Mutating a minibinder against tRNA 2-thiouridine synthesizing protein B

The target is tRNA 2-thiouridine synthesizing protein B from Thalassotalea.

Target sequence: MTTLHLIRDSVLINNTITLALTNLAPDDVIVLLDDGCYNVNQDFIKEIQIKVPYTQCFAIEPHMRARSLPTTNLNLISYSDLLDLLFNHNNVITWQ

Starting binder sequence: SSEKKITYAPGPMEVRIDFEKGLMEFNYRGEPVVIDISGRTRKQIVLLIIVLFPPDSLEEEEELREIIYREMANANIYFDEEDLEDDQ

The two are predicted to dock like this:
Amino acid sequence: MTTLHLIRDSVLINNTITLALTNLAPDDVIVLLDDGCYNVNQDFIKEIQIKVPYTQCFAIEPHMRARSLPTTNLNLISYSDLLDLLFNHNNVITWQ
Amino acid sequence: SSEKKITYAPGPMEVRIDFEKGLMEFNYRGEPVVIDISGRTRKQIVLLIIVLFPPDSLEEEEELREIIYREMANANIYFDEEDLEDDQ
């Protein structure tokens, strides 16, 4: 069973991404959205990639763009891709 | 009924859904967004809205589900088999 983890908050605001990391299994998928996109400026991206391959780590492109965040070297997805991810996972956890 | 839109407005934001055109529309931080939801189930549409615009309470979430289910039925959109086992 694989879990889709949605990260909505920055580590600078609360520790929910840290809790998500302790629950992150090797086949899980993680998506940064909203203020969770600010985590790309932190070492937590490296910590996530220790646990799952970078091919399982995503961020919502419009949300990154709205925050003027750098989008190079990151797996960016559309709203349509997010919808596909939501459909393909039986277990979805939002961390906020 | 054929061009009716669902409006779900958690706070100052408004989400509009046109089931006949298969479009979901909203503004994200001032930028207009249009998402193609053609062929998606009511469960998928509700999940997408909840993820993008989290409701403040279980009551709001249930209200959203009822609105989506009602409007999809009014538009004669097929329910998938999972919807018959309702998780409410």
């Amino acid at each position: 069973m694989t879990t889709l983890h949605l990260i909505r908050d920055s580590v600078l605001i609360n520790n929910t991404i840290t809790l998500a990391l302790t629950n992150l299994a090797p086949d899980d998928v993680i998506v940064l959205l909203d203020d969770g996109c600010y985590n790309v400026n932190q070492d937590f991206i490296k910590e996530i990639q220790i646990k799952v391959p970078y091919t399982q780590c995503f961020a919502i492109e419009p949300h990154m763009r709205a925050r003027s965040l750098p989008t190079t070297n990151l797996n960016l997805i559309s709203y349509s891709d997010l919808l596909d991810l939501l459909f393909n996972h039986n277990n979805v956890i939002t961390w906020q | 009924s054929s061009e009716k839109k669902i409006t779900y407005a958690p706070g100052p934001m408004e989400v509009r859904i046109d089931f006949e055109k298969g479009l979901m529309e909203f503004n994200y931080r001032g930028e207009p967004v249009v998402i193609d939801i053609s062929g998606r189930t009511r469960k998928q549409i509700v999940l997408l809205i909840i993820v993008l615009f989290p409701p403040d309470s279980l009551e709001e979430e249930e209200e959203l589900r009822e609105i989506i289910y009602r409007e999809m039925a009014n538009a004669n959109i097929y329910f998938d088999e999972e919807d018959l086992e309702d998780d409410q």

All structures and effects here come from comparing predicted complexes, and none is measured.

1. R29P changes a binder loop arginine that forms a salt bridge with the target's D35 while sitting near the like-charged target R67. The mutant is a poorer predicted binder than the starting design, which remains the parent. Proline only grazes target A66. Removing the charge should relieve any repulsion from R67, but the lost salt bridge or proline's restricted backbone may cost more.

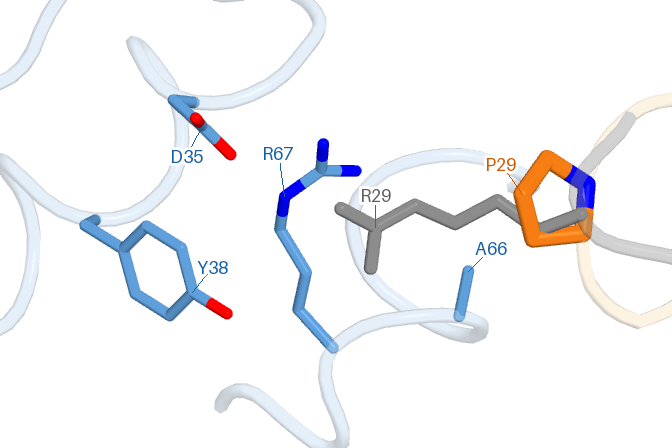
R29P beside target D35, Y38, A66 and R67, with the old side chain in gray, the new one in orange and the target's residues in blue. Throughout, dashed lines are the polar contacts of just the one model drawn; the text follows the consensus of the predictions, so the two can differ.

2. Q44W replaces a glutamine in the binder's first helix that rests against target F87. It scores below the parent and is dropped. Tryptophan keeps the F87 contact and also reaches target L86, so touching more hydrophobic surface is not enough here. The large ring may be awkward to accommodate.

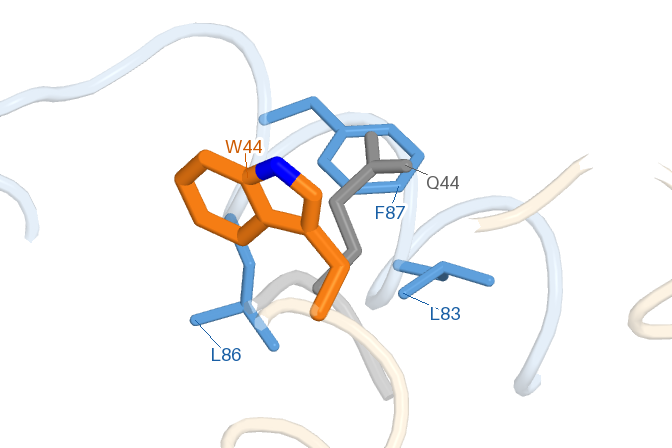
Q44W with target L83, L86 and F87.

3. Q44N shortens that same glutamine next to target F87 by one methylene. This mutant is predicted to bind better and becomes the parent. Asparagine still lies against F87 and now hydrogen bonds to the backbone of target L83. The shorter side chain probably holds its amide at a suitable distance for that bond, with less flexibility to give up on binding.

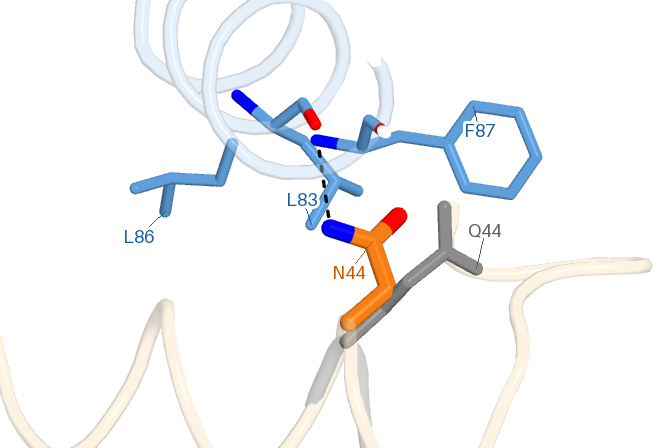
Q44N with target L83, L86 and F87.

4. Y28E swaps out a tyrosine on the binder's third strand that hydrogen bonds to target D34 and R67 and leans against H63 and A66. The mutant comes out far behind in the prediction and is discarded. Glutamate loses all of those interactions and merely brushes target Y79. Tyrosine seems to suit this spot because its ring covers the target surface while carrying a hydroxyl to the polar partners. Glutamate is shorter, and its charge could be unwelcome near D34.

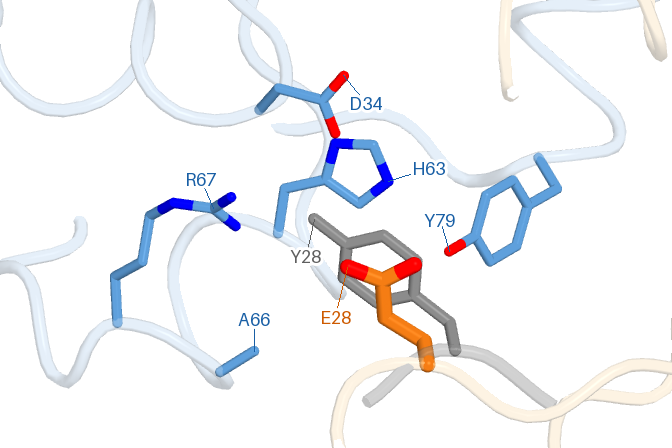
Y28E with target D34, H63, A66, R67 and Y79.

5. F26I, on the same strand, replaces a phenylalanine that sits against target Y79. The mutation is predicted to boost binding, so the parent now carries both Q44N and F26I. Isoleucine touches Y79 too, and the contacts alone do not explain the gain. Beta-branched residues generally favor strands, and the smaller side chain may fit more comfortably against the tyrosine ring.

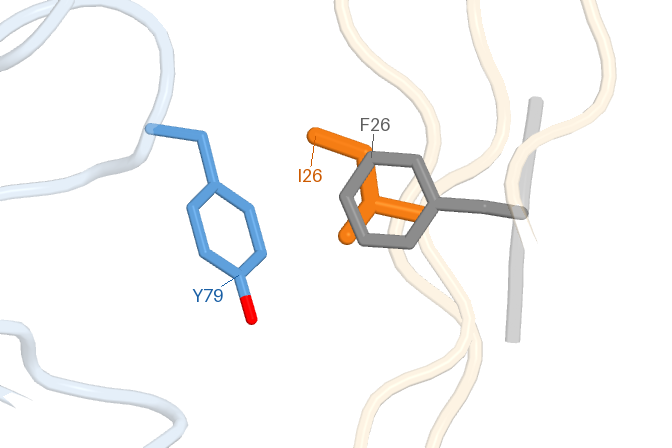
F26I with target Y79.

6. I45L alters a residue in the binder's first helix that has no consistent contact with the target. The mutant scores far below the parent and is not kept. Leucine makes only a glancing contact with target L83, while the neighboring binder N44 loses its hydrogen bond to the L83 backbone. Moving the side-chain branch may shift how the helix sits, which would let a residue outside the interface affect one within it.

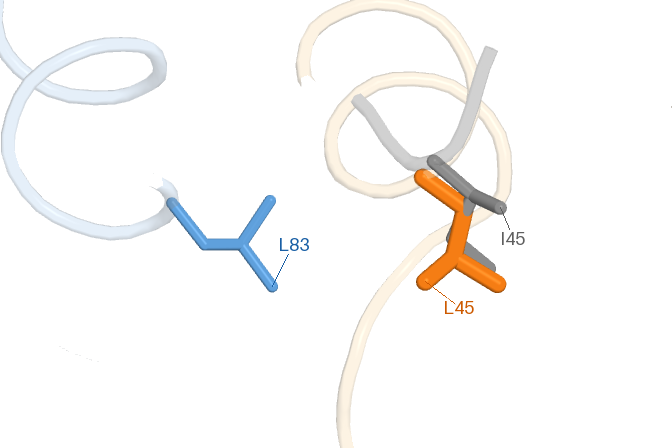
I45L with target L83.

7. I68L makes the same substitution in the binder's second helix, again at a residue with no lasting target contact. This one is predicted to bind worse, and the parent stands. Leucine does not engage the target either, so the contacts offer no explanation. A change in the binder's internal packing is one possibility.

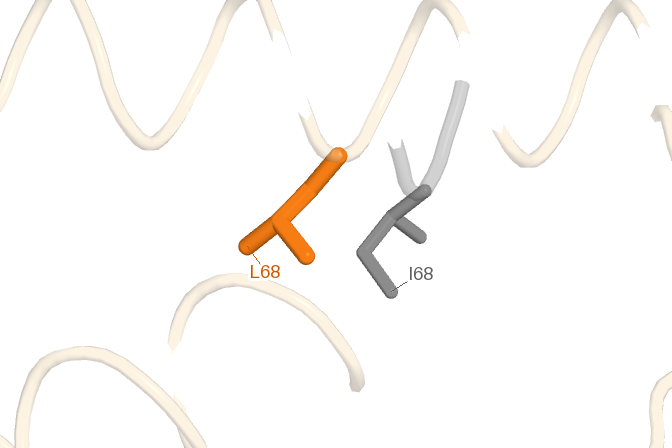
I68L, with no target residue close enough to be drawn.

8. V51L enlarges a valine in the binder's first helix that nestles against target L6 and L86 and hydrogen bonds through the backbone to target R8. It is a much poorer predicted binder and is set aside. Leucine preserves these interactions and adds target V92, while binder E31 gains packing against target R65 and A66. However, binder N44 loses both its hydrogen bond and its packing with target L83. The extra bulk likely nudges the helix out of position, outweighing the added contacts.

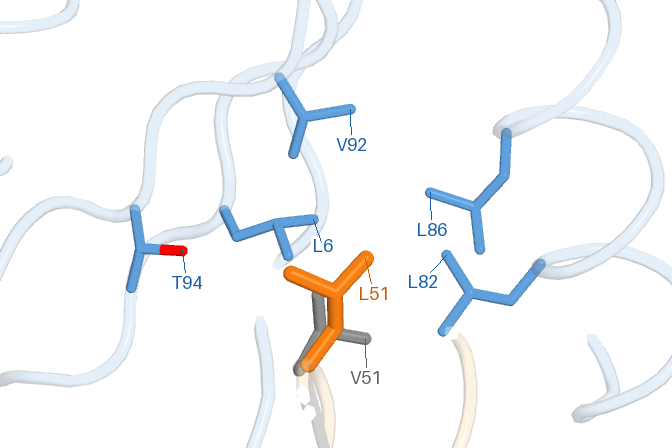
V51L with target L6, L82, L86, V92 and T94.

9. N44L replaces the binder asparagine that bonds to the backbone of target L83 and lies against L83 and F87. The mutation is predicted to diminish binding sharply, so asparagine stays. The binder docks differently, and leucine has no stable contact with the target. Although similar in size to asparagine, leucine has no side-chain hydrogen bond to offer. Taken with the glutamine and tryptophan results, this suggests that the position needs a polar group at the right reach, despite its hydrophobic neighbors.

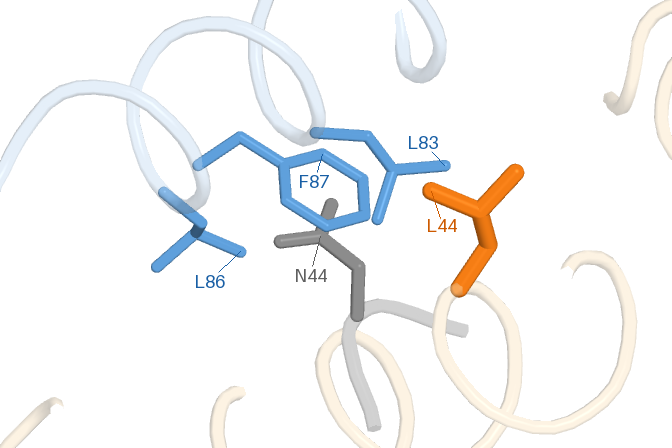
N44L with target L83, L86 and F87.

10. E31V removes a glutamate on the binder's fourth strand that forms a salt bridge with target R65. The mutant is predicted to bind much worse and is not carried forward. Valine makes nonpolar contact with target P62, R65 and A66, but the charge pair is gone, as is the hydrogen bond from binder N44 to target L83. The salt bridge may help set the binder's orientation in a way that simple packing cannot.

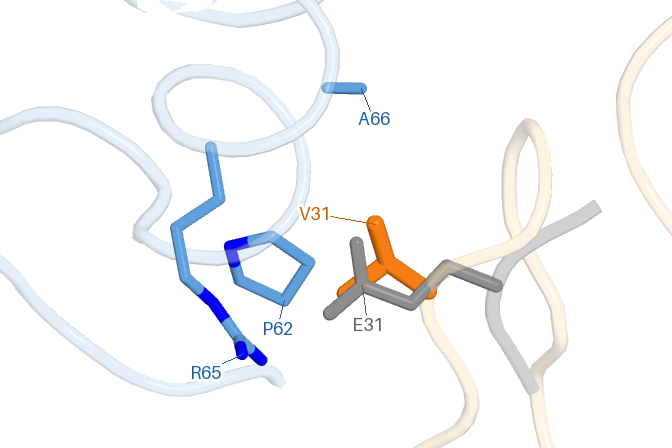
E31V with target P62, R65 and A66.

11. R29D reverses the charge of the binder's loop arginine, which in the current parent sits near target R67 and no longer shows the salt bridge to D35. The mutant comes out behind in the prediction, leaving the parent unchanged. Aspartate only skims target A66, with no pairing to R67, and binder N44 loses its bond and packing with target L83. The acidic D34 and D35 of the target may disfavor another negative charge. Since proline also removes the like-charge pairing without benefit, that repulsion is probably not what limits this loop.

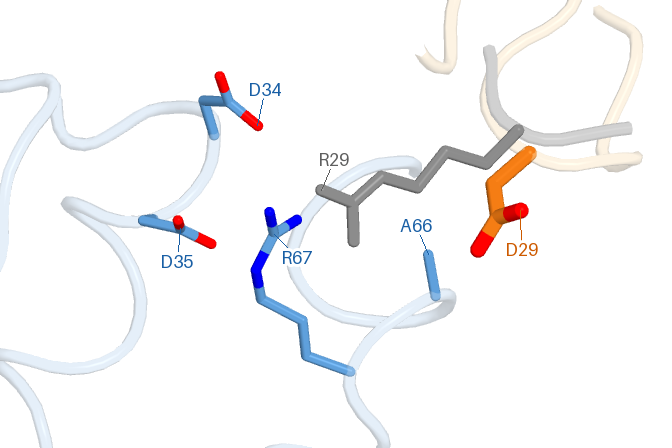
R29D with target D34, D35, A66 and R67.

12. L52Y puts an aromatic ring in place of a leucine in the binder's first helix that fits against target Y79 and L82. It scores far below the parent and is rejected. The prediction cannot place this mutant reliably on the target, so there are no new contacts to interpret. Tyrosine is plausibly too large, and too polar at its tip, for the space leucine fills.

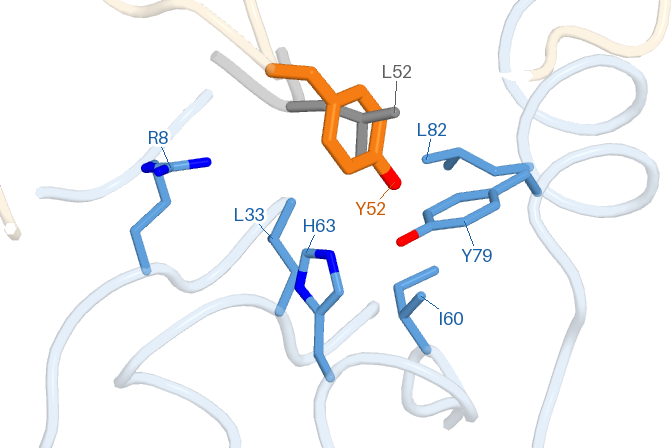
L52Y overlaid on the parent's pose, with target R8, L33, I60, H63, Y79 and L82.

13. L52Q gives the same leucine, with its contacts to target Y79 and L82, a polar replacement of closer size. The mutant is a far poorer predicted binder, and leucine is retained. Again no dependable binding arrangement emerges. Bulk alone is unlikely to explain both results, so the site appears to need a side chain that is nonpolar as well as suitably shaped.

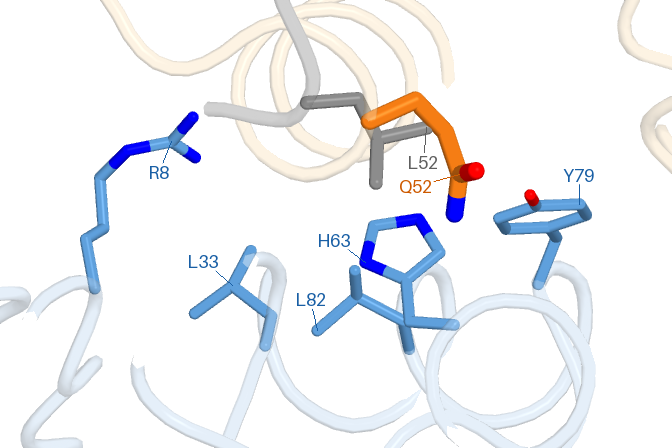
L52Q overlaid on the parent's pose, with target R8, L33, H63, Y79 and L82.

14. V51Q introduces an amide in place of the binder valine that contacts target L6 and L86 and makes a backbone hydrogen bond to R8. It is predicted to diminish binding greatly and is dropped. Glutamine keeps the L6 and R8 interactions and adds a hydrogen bond to target T94. It gives up L86, though, and binder N44 no longer rests against target L83. Both leucine and glutamine are longer than valine and both disturb N44, which points to a site with little spare room.

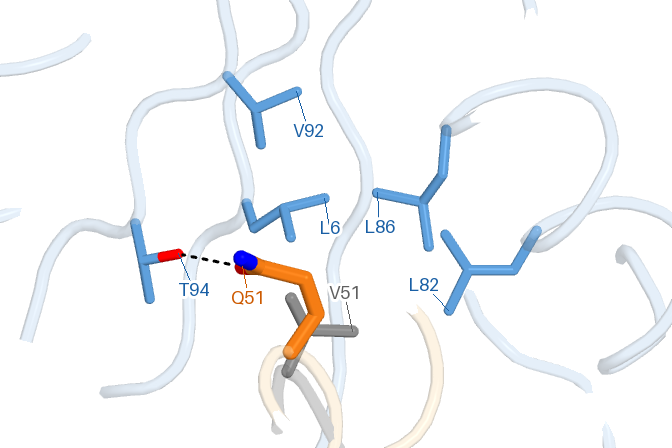
V51Q with target L6, L82, L86, V92 and T94.

15. D36T changes an aspartate on the binder's fourth strand that has only a faint contact with target S80. The mutant falls far behind in the prediction, so the parent is kept. Its placement on the target is too uncertain to read. Such a marginal contact does not explain so large an effect, and the aspartate may instead support the binder's own structure or its charge balance.

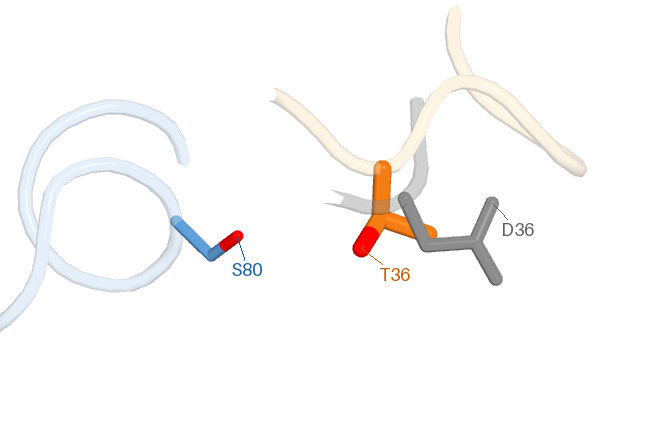
D36T with target S80.

16. D36Y puts a large aromatic residue at that same binder position, just within reach of target S80. It is predicted to bind far worse and is discarded. This mutant also has no trustworthy docked position. With a small and a large neutral replacement faring alike, the missing carboxylate is a likelier cause than size, although the contacts do not reveal its role.

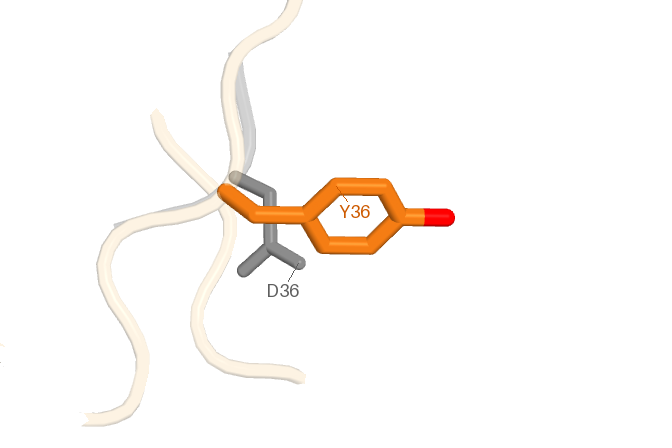
D36Y, with no target residue close enough to be drawn.

The best design overall is the mutant from step 5, which combines Q44N and F26I. It is a far better predicted binder than the starting design, and its interface is modelled with confidence.

Final binder sequence: SSEKKITYAPGPMEVRIDFEKGLMEINYRGEPVVIDISGRTRKNIVLLIIVLFPPDSLEEEEELREIIYREMANANIYFDEEDLEDDQ

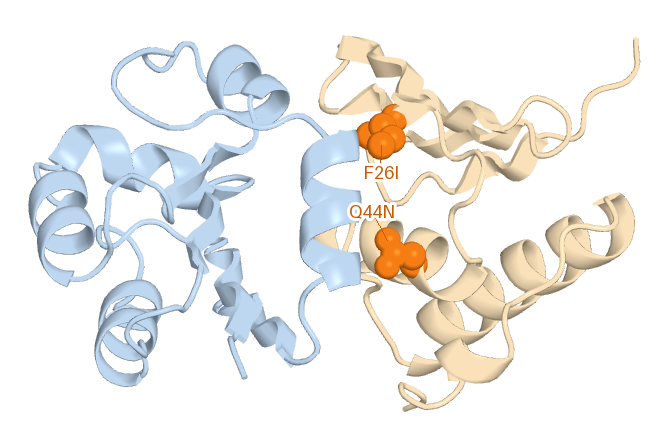
The final complex, with the target in pale blue, the binder in pale orange and the side chains that differ from the start as orange spheres.

For this target, the predictions favor closely fitting aliphatic side chains over its hydrophobic surface. Binder I26, V33, I35 and L52 gather around target Y79, while binder L47, L48, V51 and L52 together cover target L6, L82, L83 and L86. Among the residues tried, isoleucine is preferred at 26, compact valine at 51 and leucine at 52.

Around that patch, the predictions favor precisely placed polar groups on the binder: a short amide at 44 for the target L83 backbone, tyrosine at 28 for target D34 and R67, and an acid at 31 for target R65. Binder R40 also pairs with target D84, and P54 lies against target R8, though neither is tested here.

The changes to avoid, going by the predictions, are bulkier or polar residues at binder positions 51 and 52, hydrophobic replacements at 31 and 44, and added contacts that come at the expense of N44's hold on target L83. Binder R29, D36, I45 and I68 are also best left in place, since every substitution tried there is predicted to weaken binding despite their limited contact with the target.